# Mutating a minibinder against an ArsR-type helix-turn-helix protein

The starting design was a 72-residue minibinder that laid two helices and an N-terminal loop against a bacterial HTH arsR-type domain-containing protein.

Target sequence: MKTSASKNEIIKRELDQLFGEQNINIEIAAQCLKVMSHPARLRILCALRGGEQTVQNLEYYTGIKQSTLSQHLALLKSRGVLVSRRETTYSFYRFSNDQITQLFDLIKEVFCT

Starting binder: PPSLLGIILDIPALAALLRAMVAVFRALVAEQGGTGEEIRRARREANRQLRNIRRAIRRIKRQKRRDEEAAQ

This is the structural model for those sequences.
Amino acid sequence: MKTSASKNEIIKRELDQLFGEQNINIEIAAQCLKVMSHPARLRILCALRGGEQTVQNLEYYTGIKQSTLSQHLALLKSRGVLVSRRETTYSFYRFSNDQITQLFDLIKEVFCT
Amino acid sequence: PPSLLGIILDIPALAALLRAMVAVFRALVAEQGGTGEEIRRARREANRQLRNIRRAIRRIKRQKRRDEEAAQ
Repeated sequence: MKTSASKNEIIKRELDQLFGEQNINIEIAAQCLKVMSHPARLRILCALRGGEQTVQNLEYYTGIKQSTLSQHLALLKSRGVLVSRRETTYSFYRFSNDQITQLFDLIKEVFCT
Repeated sequence: PPSLLGIILDIPALAALLRAMVAVFRALVAEQGGTGEEIRRARREANRQLRNIRRAIRRIKRQKRRDEEAAQ
């Protein structure tokens, strides 16, 4: 085993970098994890990876009742993860941009490997 | 869980994942109220951090394959 001081210095340096802008980085990271960590929201995001979906289709694919689904969609929209558009009686939801889509794919890959 | 354990036990990879999360969310915020230059800068940083975490995940997968081959 390497000396504990050398290993501890590496770990401390990584933790200091991670928390070096402590309150802002920690709060943003916590907000990201909070958005991504709910089973219902992960199911919604999985369903949206195939493209834009109506609320009715999301209810069908996820099995989440519309009242609960609406709460999760509102949260995802308020955090900028999703955008919506309305066409006649239908509301459609999609990922807001490619970067958040890529982040979600990477998070899925972590859990699947 | 096995995939989460690989990231948690590799502190540089965990740091890279959290940095990517922060950078992507900062870019979302910038799009809501930033100038064009602020938005472009935030998106560029998010892309850099996404590349970093992708690289870290590939490294862990290569190490896992090597460990499995050595065990055969």

Binder helix 1 presented Leu18, Met21, Val22, Val24, Phe25 and Leu28 to a largely hydrophobic surface that included target Leu18, Ile28, Cys32, Ile100 and Leu103. On helix 2, binder Arg43, Ala46, Asn47 and Leu50 gathered around target Gln99, while the loop reached target Val110 and Phe111.

All structures here, and every gain, loss or tie, were computed rather than measured. Each candidate was compared with the template, meaning the best design up to that point. Residues belong to the binder unless marked as the target's.

## Candidate 1: p.Leu50Asn + p.Arg54Ile

This pair was predicted to be severely damaging. Leu50 had rested against target Gln99, Gln102 and Leu103, and Arg54 against target Leu106, but the mutant could not be placed reliably. A polar amide may be a poor substitute for leucine there, although this candidate did not separate the mutations. Both were dropped.

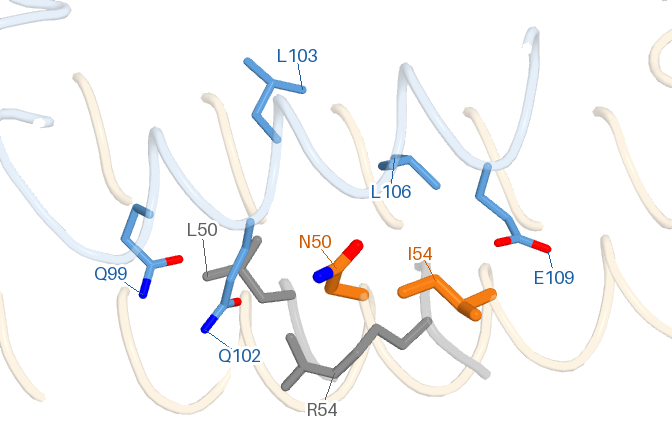
p.Leu50Asn + p.Arg54Ile near target Gln99, Gln102, Leu103 and Leu106, with old side chains gray, new ones orange and target residues blue. Throughout, dashed lines are the polar contacts of just the one model drawn; the text goes by what most predictions agree on, which may be fewer bonds.

## Candidate 2: p.Leu18Phe

Phenylalanine at 18 came out level in the prediction. The ring exchanged a contact with target Leu18 for target Phe19 and Ala29, while binder Phe25 lost target Ile100. One hydrophobic arrangement apparently served as well as the other, and the template kept leucine.

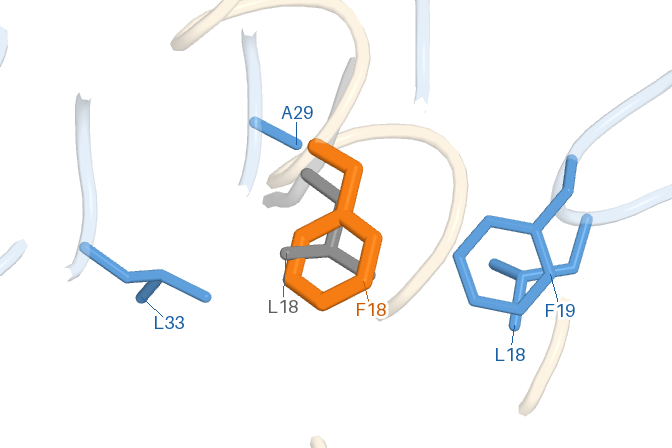
p.Leu18Phe beside target Leu18, Phe19, Ala29 and Leu33.

## Candidate 3: p.Lys61Asn

The calculation neither favored nor disfavored asparagine at 61. The salt bridge to target Glu109 disappeared, as did the Phe25 contact with target Ile100 and Arg43's backbone hydrogen bond to target Gln99, while Arg19 gained target Leu18. The charge pair seemed dispensable, as exposed ones often are, but lysine stayed.

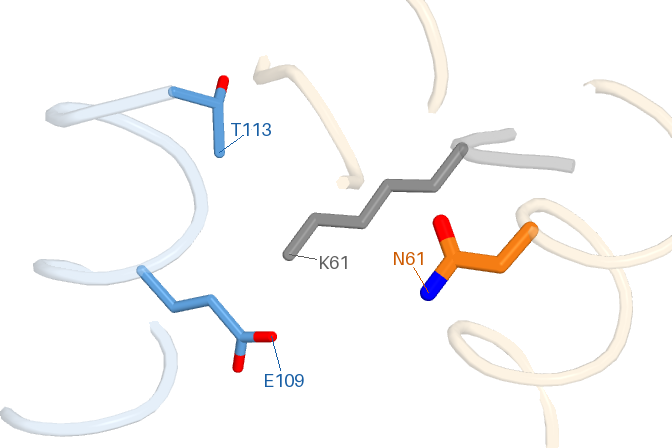
p.Lys61Asn with target Glu109 and Thr113.

## Candidate 4: p.Ile7Trp + p.Arg43Tyr

These aromatic mutations came out far behind in the prediction and were discarded. Ile7 had touched target Val110, and Arg43 had lain against target Gln99 with a backbone hydrogen bond. No dependable binding mode remained. Either ring might have been hard to accommodate, but neither was tested alone.

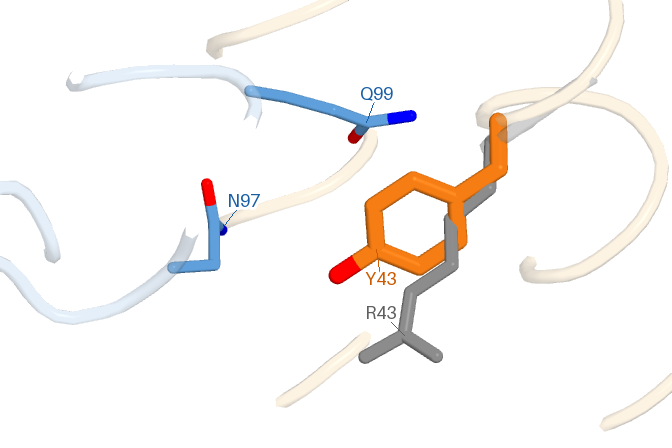
p.Arg43Tyr, overlaid on the earlier design's pose, near target Asn97 and Gln99.

## Candidate 5: p.Val29Asp

Aspartate at 29 was favored by the calculation and entered the template. Neither residue at this helix 1 position made a lasting target contact. Elsewhere, Leu5 and Ile8 gained target Phe111, and Phe25 gained target Val81. The benefit may have been indirect, since no contact at the mutated site explained it.

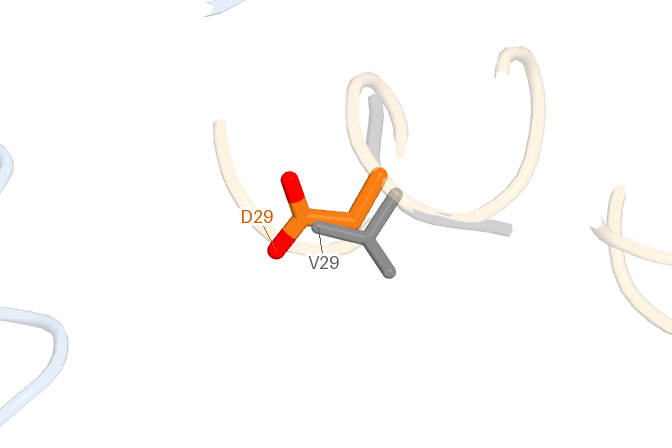
p.Val29Asp, with no target residue close enough to draw.

## Candidate 6: p.Pro12Ile + p.Asn47Asp

Together these were predicted to be tolerated, without benefit, and were not kept. Asp47 preserved asparagine's hydrogen bond to target Gln99, plausibly because both offer an acceptor oxygen. Ile12 grazed target Glu14, where proline had had no steady partner. The loop traded contacts with target Glu109, Val110 and Phe111 for target Lys7, Ile10 and Ile11.

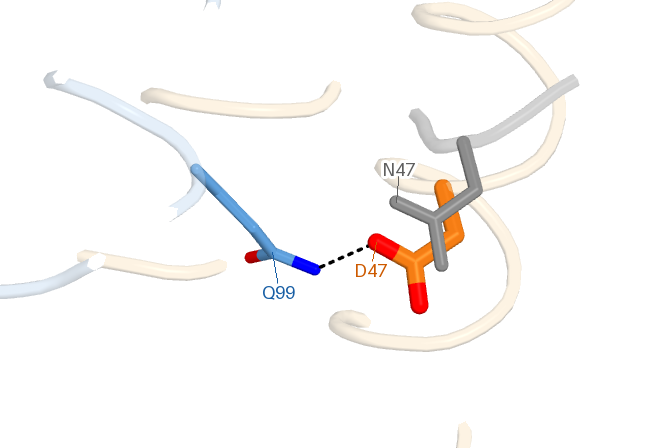
p.Asn47Asp next to target Gln99.

## Candidate 7: p.Ala27Leu

Leucine at 27 came out ahead in the prediction and was carried forward. Alanine had only brushed target Gln99, whereas leucine reached from helix 1 to lie against it, probably filling spare room. Ala46 also gained target Gln99, Glu31 gained target Asn97 and Val22 gained target Asn25, although loop contacts with target Glu109 and Phe111 lapsed.

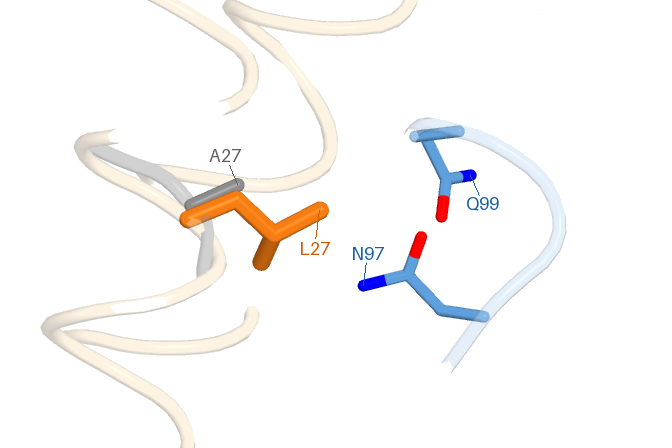
p.Ala27Leu beside target Asn97 and Gln99.

## Candidate 8: p.Arg54Gln

Glutamine at 54 left the prediction essentially unchanged, and arginine stayed. The new residue retained the contact with target Leu106 but lacked the template's hydrogen bond to target Gln102, suggesting that this bond added little.

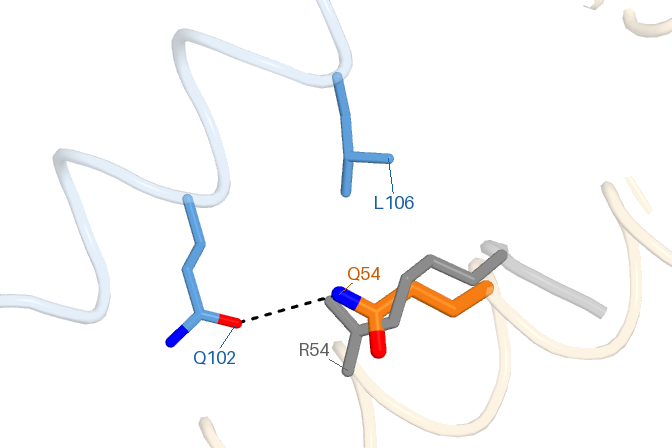
p.Arg54Gln with target Gln102 and Leu106.

## Candidate 9: p.Pro2Ser + p.Ile53Ala

This combination was predicted to be advantageous and became the template. Pro2 had skimmed target Glu109 and Val110, while Ser2 held no steady contact. Position 53 only grazed target Leu106 before and after, but Ile57, a turn further along helix 2, gained target Val110. The loop or helix may have settled differently, and neither mutation could be credited alone.

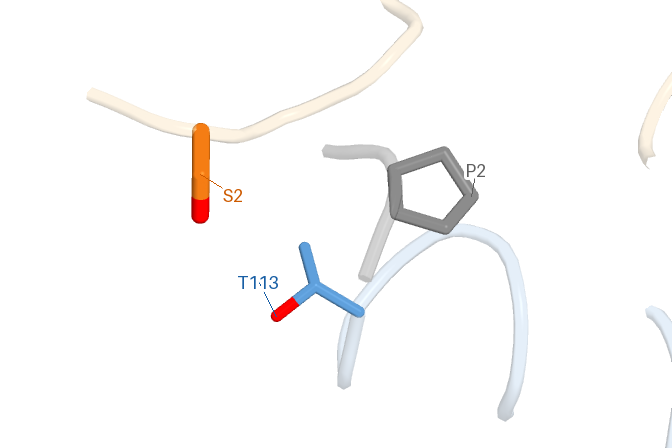
p.Pro2Ser near target Thr113, with the old binder overlaid on the new pose.

## Candidate 10: p.Arg54Ile + p.Arg58Asn

The calculation put this pair on a par with the template, which was retained. Ile54 still met target Leu106 without the hydrogen bond to target Gln102. Position 58 had no steady partner either way, and Ile57 lost target Val110. Tolerance of Ile54 pointed toward p.Leu50Asn as the trouble in candidate 1, though the backgrounds differed.

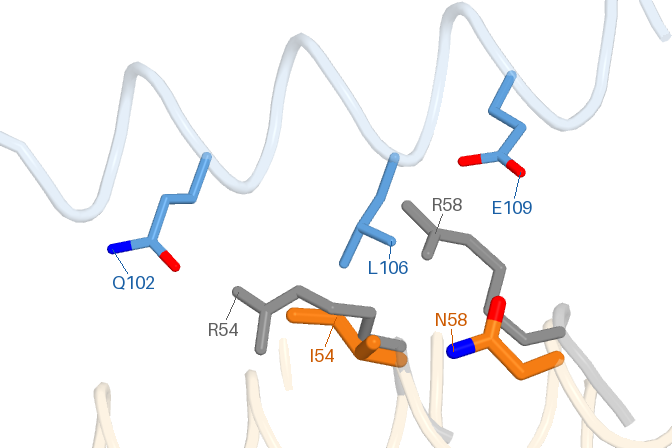
p.Arg54Ile + p.Arg58Asn near target Gln102, Leu106 and Glu109.

## Candidate 11: p.Leu18Met

Methionine at 18 was predicted to be neutral and was not adopted. It kept target Leu18 but gave up target Ile24, and Ile57 lost target Val110. The site appeared to accept more than one hydrophobic shape.

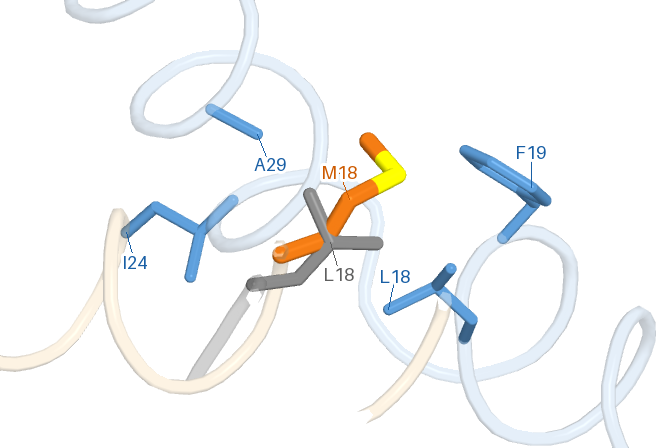
p.Leu18Met among target Leu18, Phe19, Ile24 and Ala29.

## Candidate 12: p.Leu14Val

Shortening Leu14 to valine produced a computed tie, so leucine remained. Its contact with target Leu18 vanished, perhaps at little cost because binder Leu18 covered the same residue.

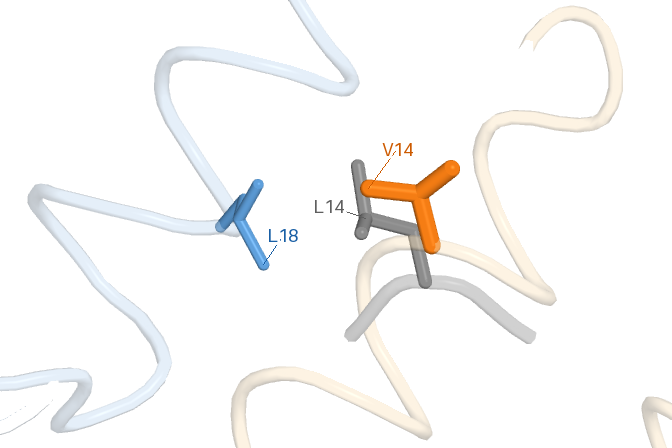
p.Leu14Val beside target Leu18.

## Candidate 13: p.Val22Ala

Alanine at 22 was predicted to be tolerated but did not displace the template. It still touched target Asn25 and Ile28 while losing target Ala29. Binder Leu18 and Met21 picked up that residue, and Ala15 reached target Leu18, which may have compensated.

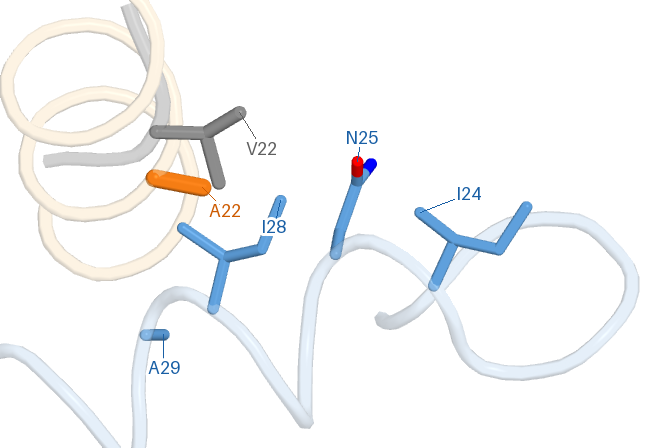
p.Val22Ala with target Ile24, Asn25, Ile28 and Ala29.

## Candidate 14: p.Arg26Ile

Isoleucine at 26 came out neither ahead nor behind in the prediction and was set aside. It leaned on target Ile28 as arginine had, and Pro12 gained target Glu14. Arginine's aliphatic stem probably mattered more here than its charge.

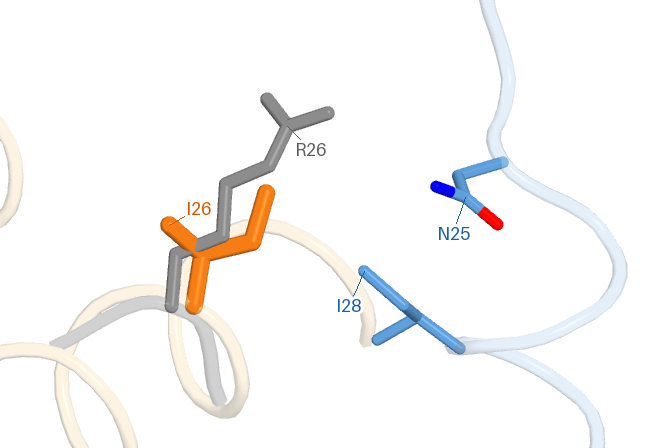
p.Arg26Ile near target Asn25 and Ile28.

## Candidate 15: p.Leu18Phe + p.Ala53Leu

Enlarging both residues made no real difference to the calculation, and the template stood. Phe18 kept target Leu18 and swapped target Ile24 for target Phe19 and Ala29, while Leu53 met target Leu106 more fully. Ser3 and Leu4 gained target Val110, but Met21 lost target Ile107. The added bulk seemed to redistribute packing without improving it.

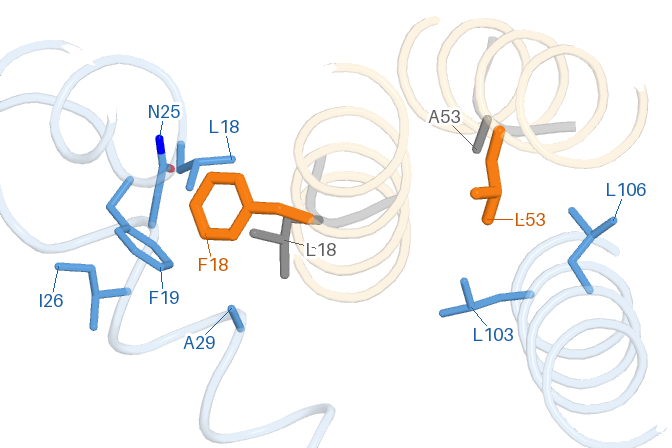
p.Leu18Phe + p.Ala53Leu with target Leu18, Phe19, Ala29, Leu103 and Leu106.

## Candidate 16: p.Arg26Leu

Leucine at 26 matched the template in the prediction and was not taken up. Like arginine and isoleucine, it contacted target Ile28, consistent with a position that needed no charge.

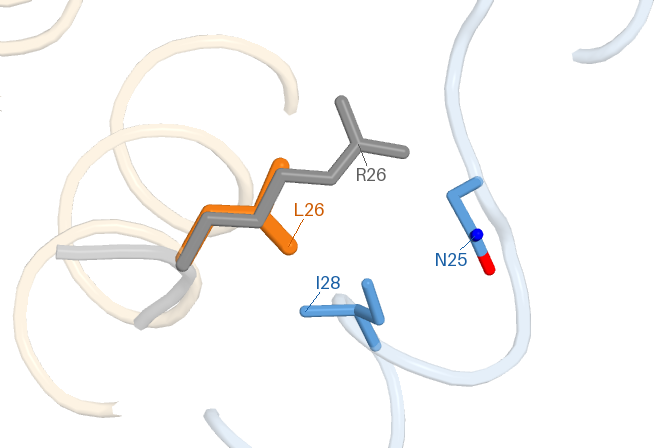
p.Arg26Leu beside target Asn25 and Ile28.

## Candidate 17: p.Arg19Leu

The calculation was indifferent to leucine at 19, so arginine stayed. Arg19 had hydrogen-bonded to target Gln22 and rested on target Ile24, whereas leucine merely brushed that glutamine. New contacts of Leu4 with target Val110 and Phe25 with target Leu103 may have offset the loss.

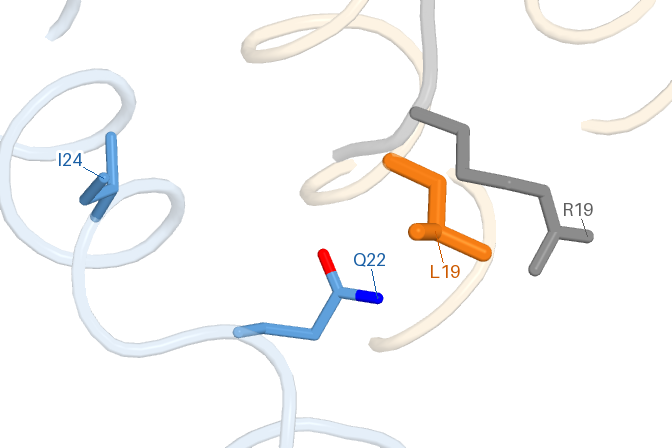
p.Arg19Leu near target Gln22 and Ile24.

## Candidate 18: p.Ala20Ile + p.Val24Ile

The two isoleucines were strongly disfavored by the calculation and were rejected. Ile20 pressed on target Leu103, which alanine had scarcely reached, and Ile24 retained valine's contacts with target Gln99, Ile100 and Leu103. Phe25 gained target Gln31, but Met21, Leu50 and Arg54 lost target Ile107, Leu103 and Leu106, respectively. Extra bulk on helix 1 may have wedged helix 2 away, though each mutation's share was unresolved.

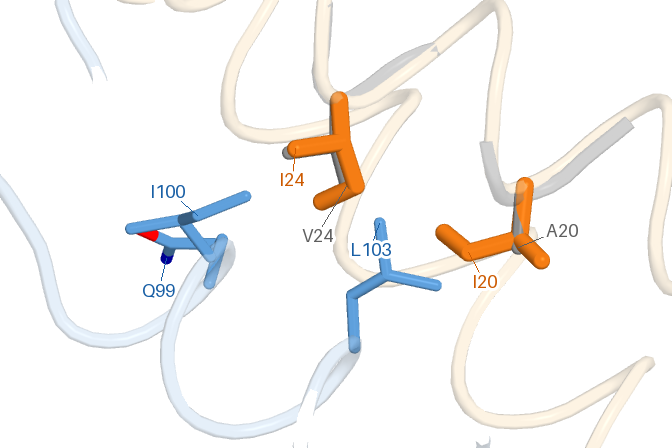
p.Ala20Ile + p.Val24Ile against target Gln99, Ile100 and Leu103.

## The final template: p.Pro2Ser + p.Ala27Leu + p.Val29Asp + p.Ile53Ala

Candidate 9 was the best overall. It came out far ahead of the starting design in the prediction, with a confidently modelled interface.

Final binder: PSSLLGIILDIPALAALLRAMVAVFRLLDAEQGGTGEEIRRARREANRQLRNARRAIRRIKRQKRRDEEAAQ

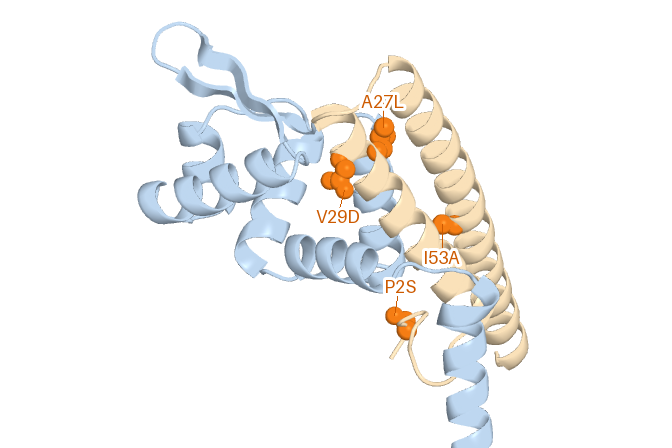
The final complex, with the target pale blue, the binder pale orange and side chains that differ from the start as orange spheres.

## What the predictions favored for this target

The favored designs set a hydrophobic helical face against the target. Met21, Val24, Phe25 and Leu28 together covered target Cys32, Leu33, Val35, Val81, Ile100 and Leu103, although their importance was inferred from contacts, as none was mutated alone. Around target Gln99, the predictions favored leucine at 27, accepted either asparagine or aspartate as a hydrogen-bonding partner at 47, and probably depended on a nonpolar residue at 50. They also favored Asp29 and the Ser2 and Ala53 pair, which made little direct contact.

Other positions were permissive. Position 18 took leucine, methionine or phenylalanine, positions 14 and 22 could shrink, and the positive charges at 19, 26, 54 and 61 were individually dispensable. The combinations to avoid were added bulk at 20 and 24 beside target Leu103, asparagine at 50 with isoleucine at 54, and large aromatics at 7 and 43 together.